# Designing a minibinder against a Niastella ferredoxin-type protein

The target was a 2Fe-2S ferredoxin-type domain-containing protein from Niastella, and the sequence used may represent just one domain of it.

Target sequence: MMEREKNITLFIEYNGNRQTVETFAGEYRNLMVLIKDQMWVEGIGECGGMARCGTCMVELLNAGENLAVTDTKEAAVIRRSTTAHSTIRLACQILVDETISGLQIKVLEP

The binder was a 90-residue miniprotein.

Starting design: HHYRFVKTMRVPLPDPNEPNMVRSKASYVNIDGRRLRVRAFAQWPKKGRAVEVKVKYLDKDYNEVGKPQEMTIPASKSAKEVNVPAYFIQ

Folding the sequences together gives this model.
């Protein structure tokens, strides 16, 4: 078994609990499954990551507009699920790779 | 609910002055012919001496299987870990 360097660091909070998660590209299919494994979040991902429900919404606390939603299907799910004005994404639509290292993520109630 | 003892898990504890939840390393068990990932989480309550512990089982697609287990376990404030009797609840 090859040891892979964990070169991605994420800062995730939910319900007053804060976790630092170290990982590498390919360990998790997307941010939603990472959260399902690393955090205690009841009800997350009920649609299995099909971008059809708002149970995997996250707020990106230190992302500029470059990580804002661009997909119209994702935007529609977010719009009908919340009125928040911060950078909100569906975790199932975010690839876990080096480009998101250092991200501060707040998991929203599913 | 039907409870089935699975294994004793060693779960690290956070500093009692830190309210965060700490997670165990992943462990794997076979339940009814399926390999499941087991995670345990522990945190100190704001008051009292019993550590709050939660255990869940995930299939290969990271879907929860069975009912999550929640319990409290007495521990010294100086303890660095706790032994958790993990049960699969169906």
């Amino acid at each position: 078994m090859m040891e892979r360097e964990k070169n991605i660091t994420l800062f995730i909070e939910y319900n007053g609990n804060r976790q630092t998660v170290e990982t590498f590209a390919g360990e998790y299919r997307n941010l939603m499954v990472l959260i399902k494994d690393q955090m205690w979040v009841e009800g997350i991902g009920e649609c299995g990551g099909m971008a059809r429900c708002g149970t995997c919404m996250v707020e990106l606390l230190n992302a500029g507009e470059n990580l804002a939603v661009t997909d119209t299907k994702e935007a529609a799910v977010i719009r009908r699920s919340t009125t928040a004005h911060s950078t909100i994404r569906l975790a199932c639509q975010i690839l876990v790779d080096e480009t998101i290292s250092g991200l501060q993520i707040k998991v929203l109630e599913p | 609910h039907h409870y089935r003892f699975v294994k004793t898990m060693r779960v690290p504890l956070p500093d009692p002055n830190e309210p965060n939840m700490v997670r165990s390393k992943a462990s794997y068990v076979n339940i009814d012919g399926r390999r499941l990932r087991v995670r345990a989480f522990a945190q100190w309550p704001k008051k009292g001496r019993a550590v709050e512990v939660k255990v869940k089982y995930l299939d290969k697609d990271y879907n929860e299987v069975g009912k999550p287990q929640e319990m409290t376990i007495p521990a010294s404030k100086s303890a660095k870990e706790v032994n958790v009797p993990a049960y699969f609840i169906q």

The site on the target included a strand from Asn17 to Thr20, a helical face bearing Val33, Lys36, Asp37 and Gln38, and loop residues including Tyr28 and Met39 through Glu42. All structures and effects on binding described here came from computation, with none measured by experiment. Each step was made on, and compared with, the working design, meaning the best one so far.

## The target's helix and neighbouring strand

The first step put glutamate in place of the binder's Leu58, and predicted affinity fell sharply. The leucine, on strand 4, had only grazed the target's Lys36 and Asp37. The variant had no reliable modelled pose, but a plausible explanation was that a new carboxylate near Asp37 repelled it. The starting design was retained.

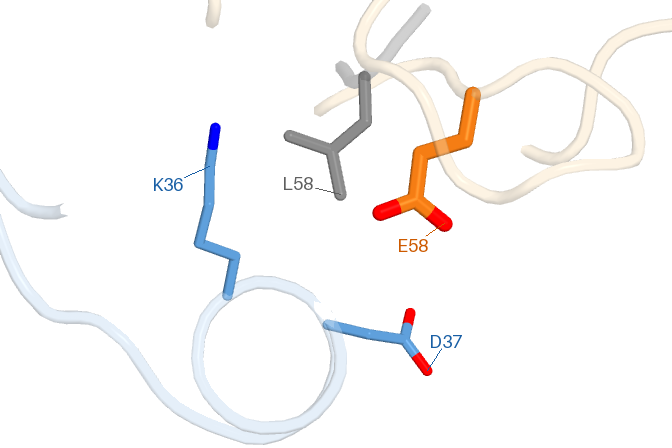
Glutamate in place of Leu58 near the target's Lys36 and Asp37, with the old side chain gray, the new one orange and target residues blue. Here and below, any dashes link polar atoms that lie close in one sampled model; only those that persist from model to model count as bonds in the text.

Histidine in place of Met21, leucine in place of Arg23 and serine in place of Arg39 were together expected to hurt. The binder's Met21, in a loop, had hydrogen-bonded through its backbone to the target's Asn17 and Gln19, whereas histidine rested against the target's Arg18. Leucine lost the hydrogen bonds that Arg23, on strand 2, had made to the target's Gln19, Thr20 and Gln38. Serine, on strand 3, hydrogen-bonded to the target's Asp37 but could not replace Arg39's salt bridge. The pose also shifted, so no single edit could be blamed, and none was kept.

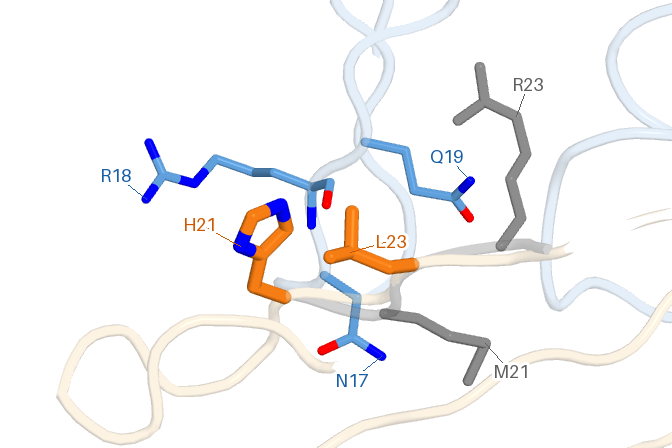
Histidine in place of Met21 and leucine in place of Arg23 near the target's Asn17, Arg18 and Gln19, with the old binder laid onto the new pose.

Next came glutamine in place of Arg23, phenylalanine in place of Arg39 and isoleucine in place of Lys54, with a large fall in predicted affinity. Besides removing both arginines, this replaced a strand 4 lysine that had lain against the target's Trp40. No dependable pose emerged. Losing the charge pairing with the target's Asp37 may have contributed, but the edits were not separated, and all were discarded.

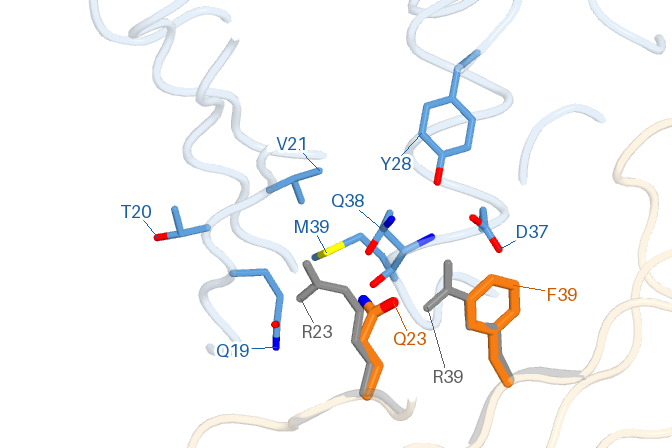
Glutamine in place of Arg23 and phenylalanine in place of Arg39, laid onto the earlier pose near the target's Gln19, Thr20, Asp37 and Gln38.

## Around the target's Trp40 and Glu42

Arginine in place of the binder's Glu64 was expected to help. The glutamate, in a loop, had made no lasting contact, while the arginine formed a salt bridge with the target's Glu42. The binder's Arg39 also gained a hydrogen bond to the backbone of the target's Asp37. A long, positive side chain apparently suited this acidic edge of the site, and the variant became the working design.

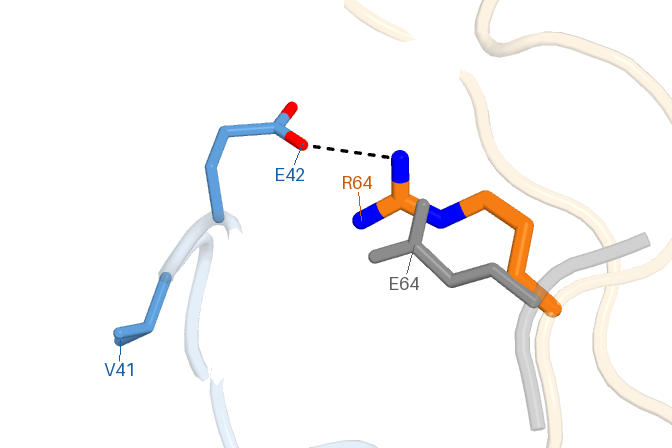
Arginine in place of Glu64 beside the target's Val41 and Glu42.

With leucine in place of the binder's Lys56, predicted affinity dropped steeply. This strand 4 lysine had done two jobs, lying against the target's Trp40 and hydrogen-bonding to the backbone of its Lys36 and Met39. Backbone carbonyls near the end of a helix are good partners for an ammonium group, and leucine has no side-chain donor to offer them. That probably explained the loss, although the variant could not be placed reliably. Lys56 stayed.

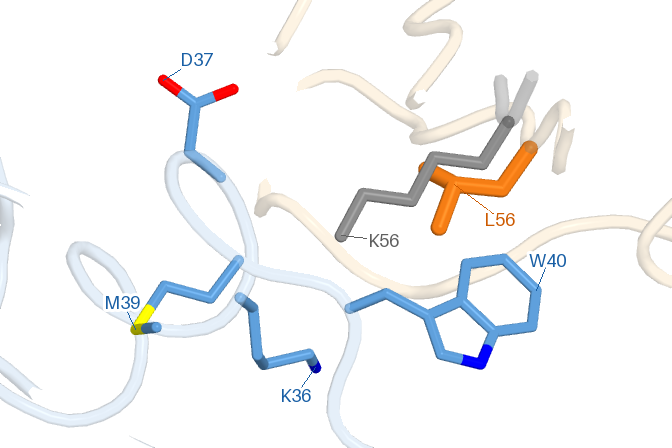
Leucine in place of Lys56 near the target's Lys36, Asp37, Met39 and Trp40.

## The binder's loop beside the target's strand

Glutamine in place of the binder's Pro19 was expected to hurt badly. The proline had only brushed the target's Asn17, so contacts did not explain the result, and the variant's pose was uncertain. Proline restricts the backbone and may have held this loop in a useful shape. It was retained.

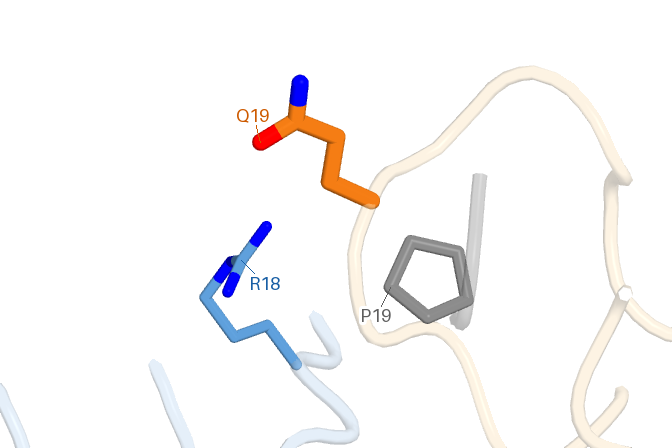
Glutamine in place of Pro19, laid onto the earlier pose near the target's Arg18.

## Facing the target's Asp37

Predicted affinity also fell far with phenylalanine in place of the binder's Leu58. In the working design, the leucine sat against the target's Asp37. The variant gave no trustworthy pose, but since phenylalanine is uncharged, the result suggested that size and shape mattered here too. The edit was dropped.

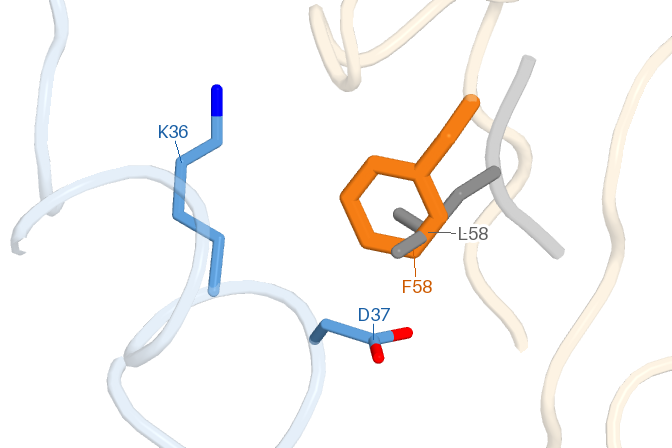
Phenylalanine in place of Leu58 near the target's Lys36 and Asp37.

Glutamate in place of Leu58 was then tried on the design carrying Arg64, and was again expected to hurt severely. This time the model showed the carboxylate close to the target's Asp37, supporting the idea of repulsion. Distant contacts also went, including the hydrogen bond from the binder's Arg23 to the target's Gln19. Leucine remained.

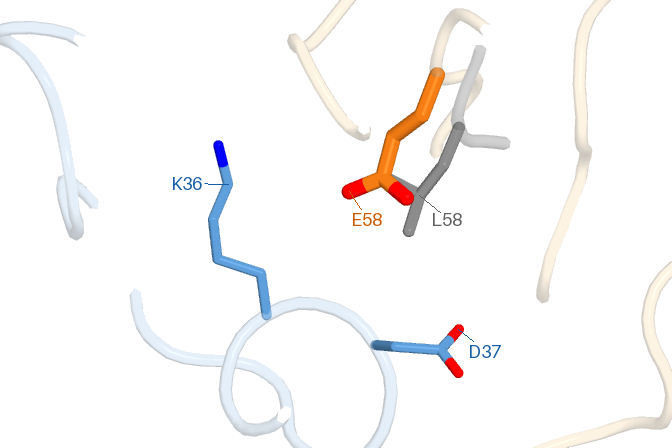
Glutamate in place of Leu58, in the design carrying Arg64, beside the target's Lys36 and Asp37.

The following step combined histidine in place of Arg39, arginine in place of Lys54 and glutamate in place of Asn63, and predicted affinity fell a long way. Histidine hydrogen-bonded to the target's Asp37 but lost the salt bridge, while the new arginine still lay against the target's Trp40. The glutamate turned a hydrogen bond with the target's Lys36 into a salt bridge, yet the binder's neighbouring Tyr62 lost its backbone hydrogen bond to that lysine, and its Arg23 lost bonds too. A new charge pair thus did not guarantee a better interface, and the combination was rejected.

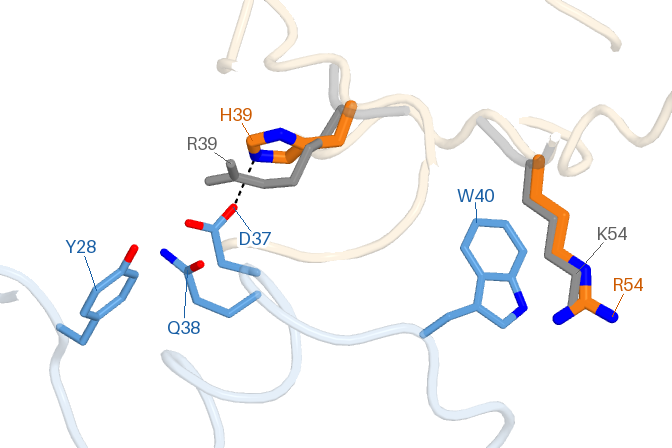
Histidine in place of Arg39 and arginine in place of Lys54 near the target's Tyr28, Asp37, Gln38 and Trp40.

Glutamate in place of Met21, phenylalanine in place of Leu58 and alanine in place of Tyr62 were jointly expected to hurt greatly. The binder's Tyr62, in a loop, had covered the target's Tyr28, Val33 and Asp37, a surface that alanine was too small to fill. Phenylalanine still met the target's Asp37, while glutamate gave up Met21's contacts and only skimmed the target's Arg18 in a shifted pose. Because phenylalanine had been harmful alone, the cost of removing the tyrosine remained unknown. None of these edits went forward.

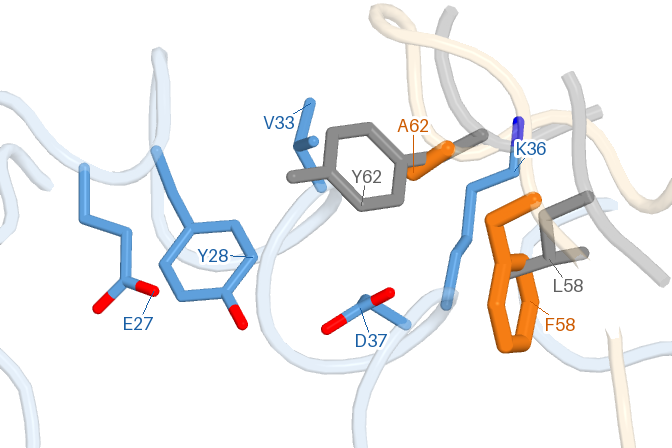
Alanine in place of Tyr62 and phenylalanine in place of Leu58 near the target's Tyr28, Val33, Lys36 and Asp37.

Valine in place of the binder's Arg37 brought a large fall in predicted affinity. This strand 3 arginine had both pressed against the target's Asp37 and formed a salt bridge with it, whereas the short, neutral valine hardly reached it. The single edit suggested that reach and positive charge were valuable here, even with the binder's Arg39 engaging the same aspartate. Arg37 was kept.

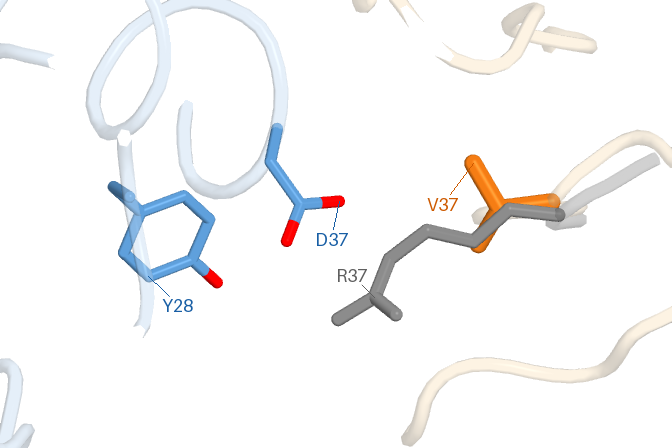
Valine in place of Arg37 near the target's Tyr28 and Asp37.

Aspartate in place of the binder's Leu58 was expected to hurt, though less than glutamate had. It too brought a negative charge close to the target's Asp37. The binder's Arg37 lost its salt bridge there, and its Lys56 lost the hydrogen bond to the backbone of the target's Met39. Taken together, the variants suggested that position 58 suited a neutral side chain of moderate size, and leucine stayed.

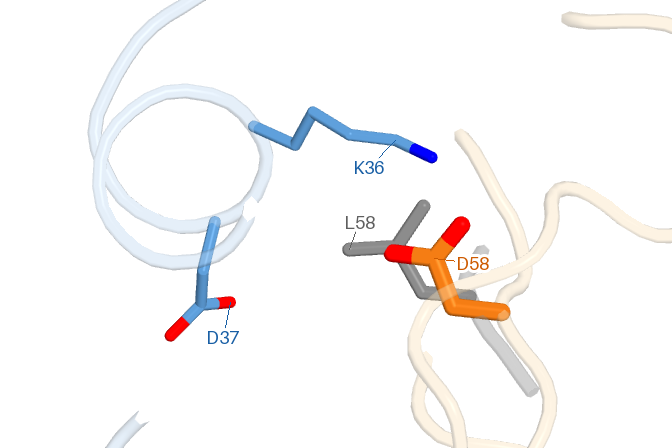
Aspartate in place of Leu58 beside the target's Lys36 and Asp37.

## From the target's Trp40 to its strand

When isoleucine was put in place of the binder's Lys56, predicted affinity fell heavily, and no convincing pose was found. Isoleucine generally suits strands, but like leucine it could not supply the lysine's hydrogen bonds to the target's backbone. Both results implied that a hydrophobic group beside the target's Trp40 was insufficient here. The working design was unchanged.

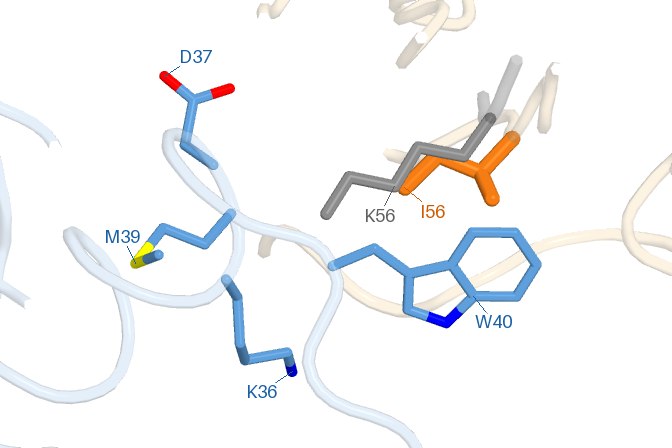
Isoleucine in place of Lys56 near the target's Lys36, Asp37, Met39 and Trp40.

Asparagine in place of the binder's Val22 was expected to hurt considerably, with a large drop and no reliable pose. This loop valine had touched the target's Gln19 only lightly, too little to explain the outcome. Its branched side chain may have favoured an extended backbone that asparagine supported less well. Valine was retained.

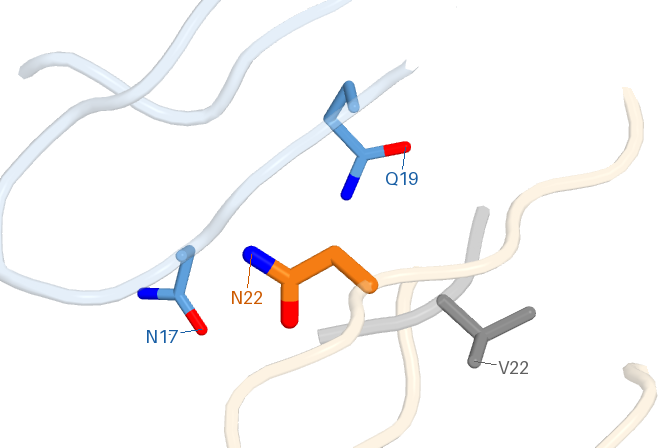
Asparagine in place of Val22, laid onto the earlier pose near the target's Asn17 and Gln19.

A step with leucine in place of Arg23, tyrosine in place of Arg37 and leucine in place of Phe41 lowered predicted affinity sharply. The binder's Phe41, on strand 3, had spread its ring across the target's Gln38, Met39 and Trp40, where leucine would offer less surface. Arg23's hydrogen bonds and Arg37's salt bridge were removed as well. The variant had no dependable pose, the loss could not be divided among the edits, and all were set aside.

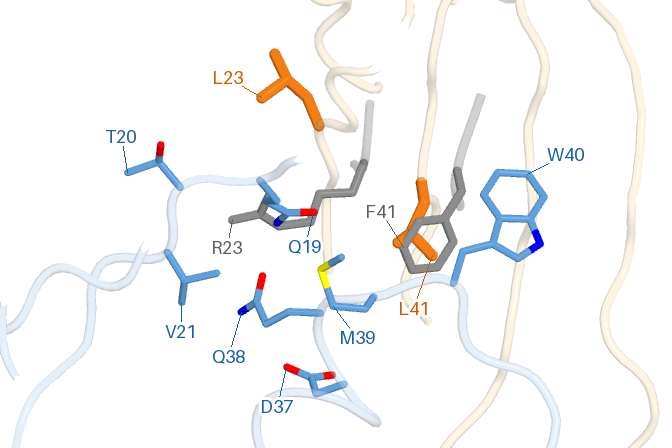
Leucine in place of Phe41 and of Arg23 near the target's Gln19, Thr20, Gln38, Met39 and Trp40.

With serine in place of Arg23, aspartate in place of Lys47 and valine in place of Ala86, predicted affinity rose. Serine gave up all of the arginine's contacts, and neither position 47, in a loop, nor position 86, on strand 6, touched the target steadily before or after. Instead, the binder's loop changed partners. Its Glu18 gained a salt bridge with the target's Arg18, its Pro19 backbone hydrogen-bonded to that arginine, and its Asn20 met the target's Gly16, while some earlier contacts of Asn20 and Met21 disappeared.

Removing Arg23 may have let the loop settle differently, but no edit could be credited alone. Similar loop contacts had appeared in the variant with alanine at position 62, so they did not ensure a gain. Arg23 was evidently dispensable in this combination, which became the working design.

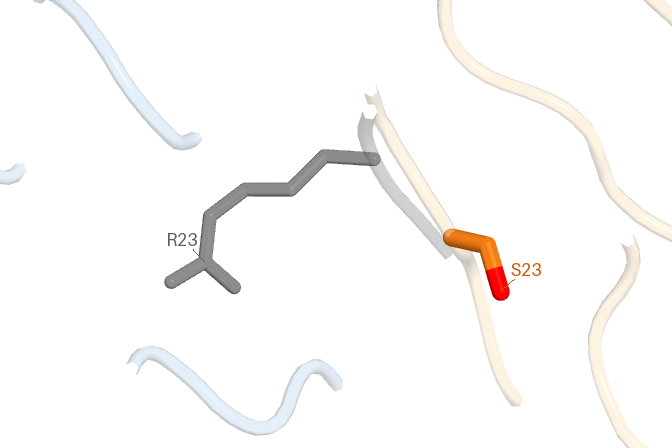
Serine in place of Arg23, with the old binder laid onto the new pose and no target residue close enough to be drawn.

## The target's Asp37, Trp40 and Arg18

Glutamine in place of Arg39, glutamine in place of Lys54 and proline in place of Tyr62 were together expected to hurt a great deal. The binder's Arg39 had held the target's Asp37 by a salt bridge and a backbone hydrogen bond, its Lys54 had lain against the target's Trp40, and its Tyr62 had covered the target's Tyr28, Val33, Lys36 and Asp37. Lost charge, lost aromatic surface or proline's constraint on the loop could each have mattered. No reliable pose was obtained, and the edits were discarded.

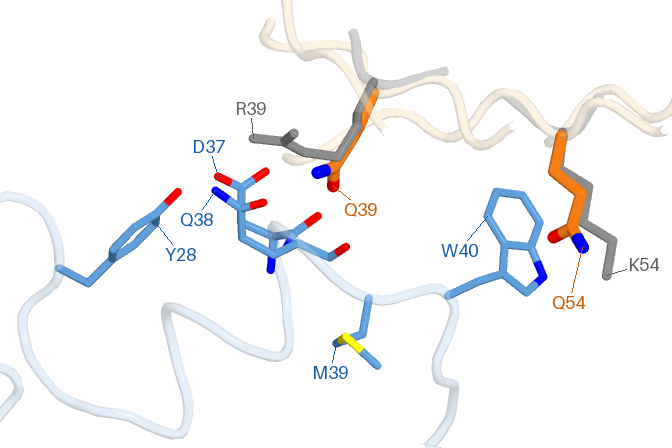
Glutamine in place of Arg39 and of Lys54, laid onto the earlier pose near the target's Tyr28, Asp37, Gln38 and Trp40.

Methionine in place of the binder's Glu18 left predicted affinity about the same. The salt bridge with the target's Arg18 gave way to a glancing contact, and the binder's Asn20 no longer met the target's Gly16. The charge pair apparently contributed little, perhaps because water competes well for charges at the rim of an interface. Glutamate stayed.

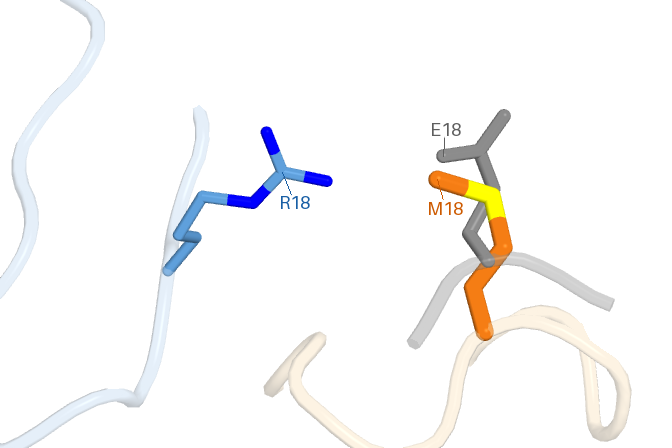
Methionine in place of Glu18 beside the target's Arg18.

## What this target wants from a binder

The best design overall carried arginine in place of Glu64, serine in place of Arg23, aspartate in place of Lys47 and valine in place of Ala86. Its predicted affinity was far above that of the starting design, and its interface was modelled with confidence.

Final design: HHYRFVKTMRVPLPDPNEPNMVSSKASYVNIDGRRLRVRAFAQWPKDGRAVEVKVKYLDKDYNRVGKPQEMTIPASKSAKEVNVPVYFIQ

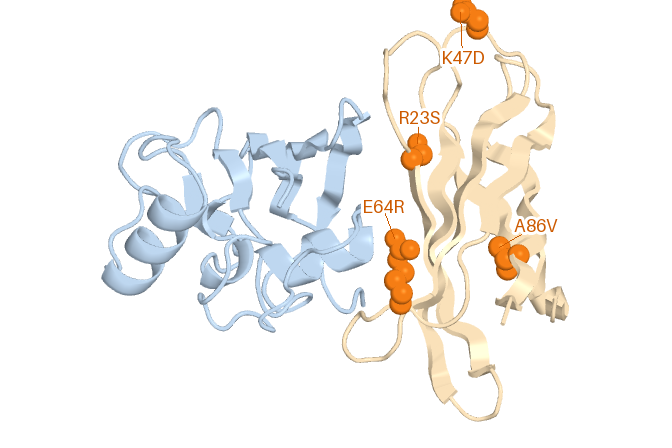
The whole final complex, with the target pale blue, the binder pale orange and the side chains that differ from the start as orange spheres.

The predictions favoured long, positive side chains around the target's Asp37 and the adjoining backbone. Single edits supported the binder's Arg37 and Lys56, while Arg39 was changed only in combinations, all unfavourable. Arginine was also preferred to glutamate at binder position 64, although in the final model it hydrogen-bonded to the backbone of the target's Val41 instead of pairing with Glu42.

Packing came from the binder's Leu58 against the target's Asp37, its Tyr62 over the target's Tyr28 and Val33, and its Phe41, Lys54 and Pro68 around the target's Trp40. Of these, only Leu58 was tested alone. Along the target's strand, the binder's Asn20 and Val22 made backbone hydrogen bonds with the target's Arg18. In that binder loop the predictions favoured keeping Pro19 and Val22, while position 18 tolerated methionine and the nearby position 23 did not require arginine.

The predictions argued against an acidic or bulky aromatic residue at binder position 58, a purely hydrophobic one at 56, and a short, neutral one at 37. They also cautioned against treating lightly contacting residues as free to change, since replacing Pro19, Val22 or Leu58 was computed to be costly.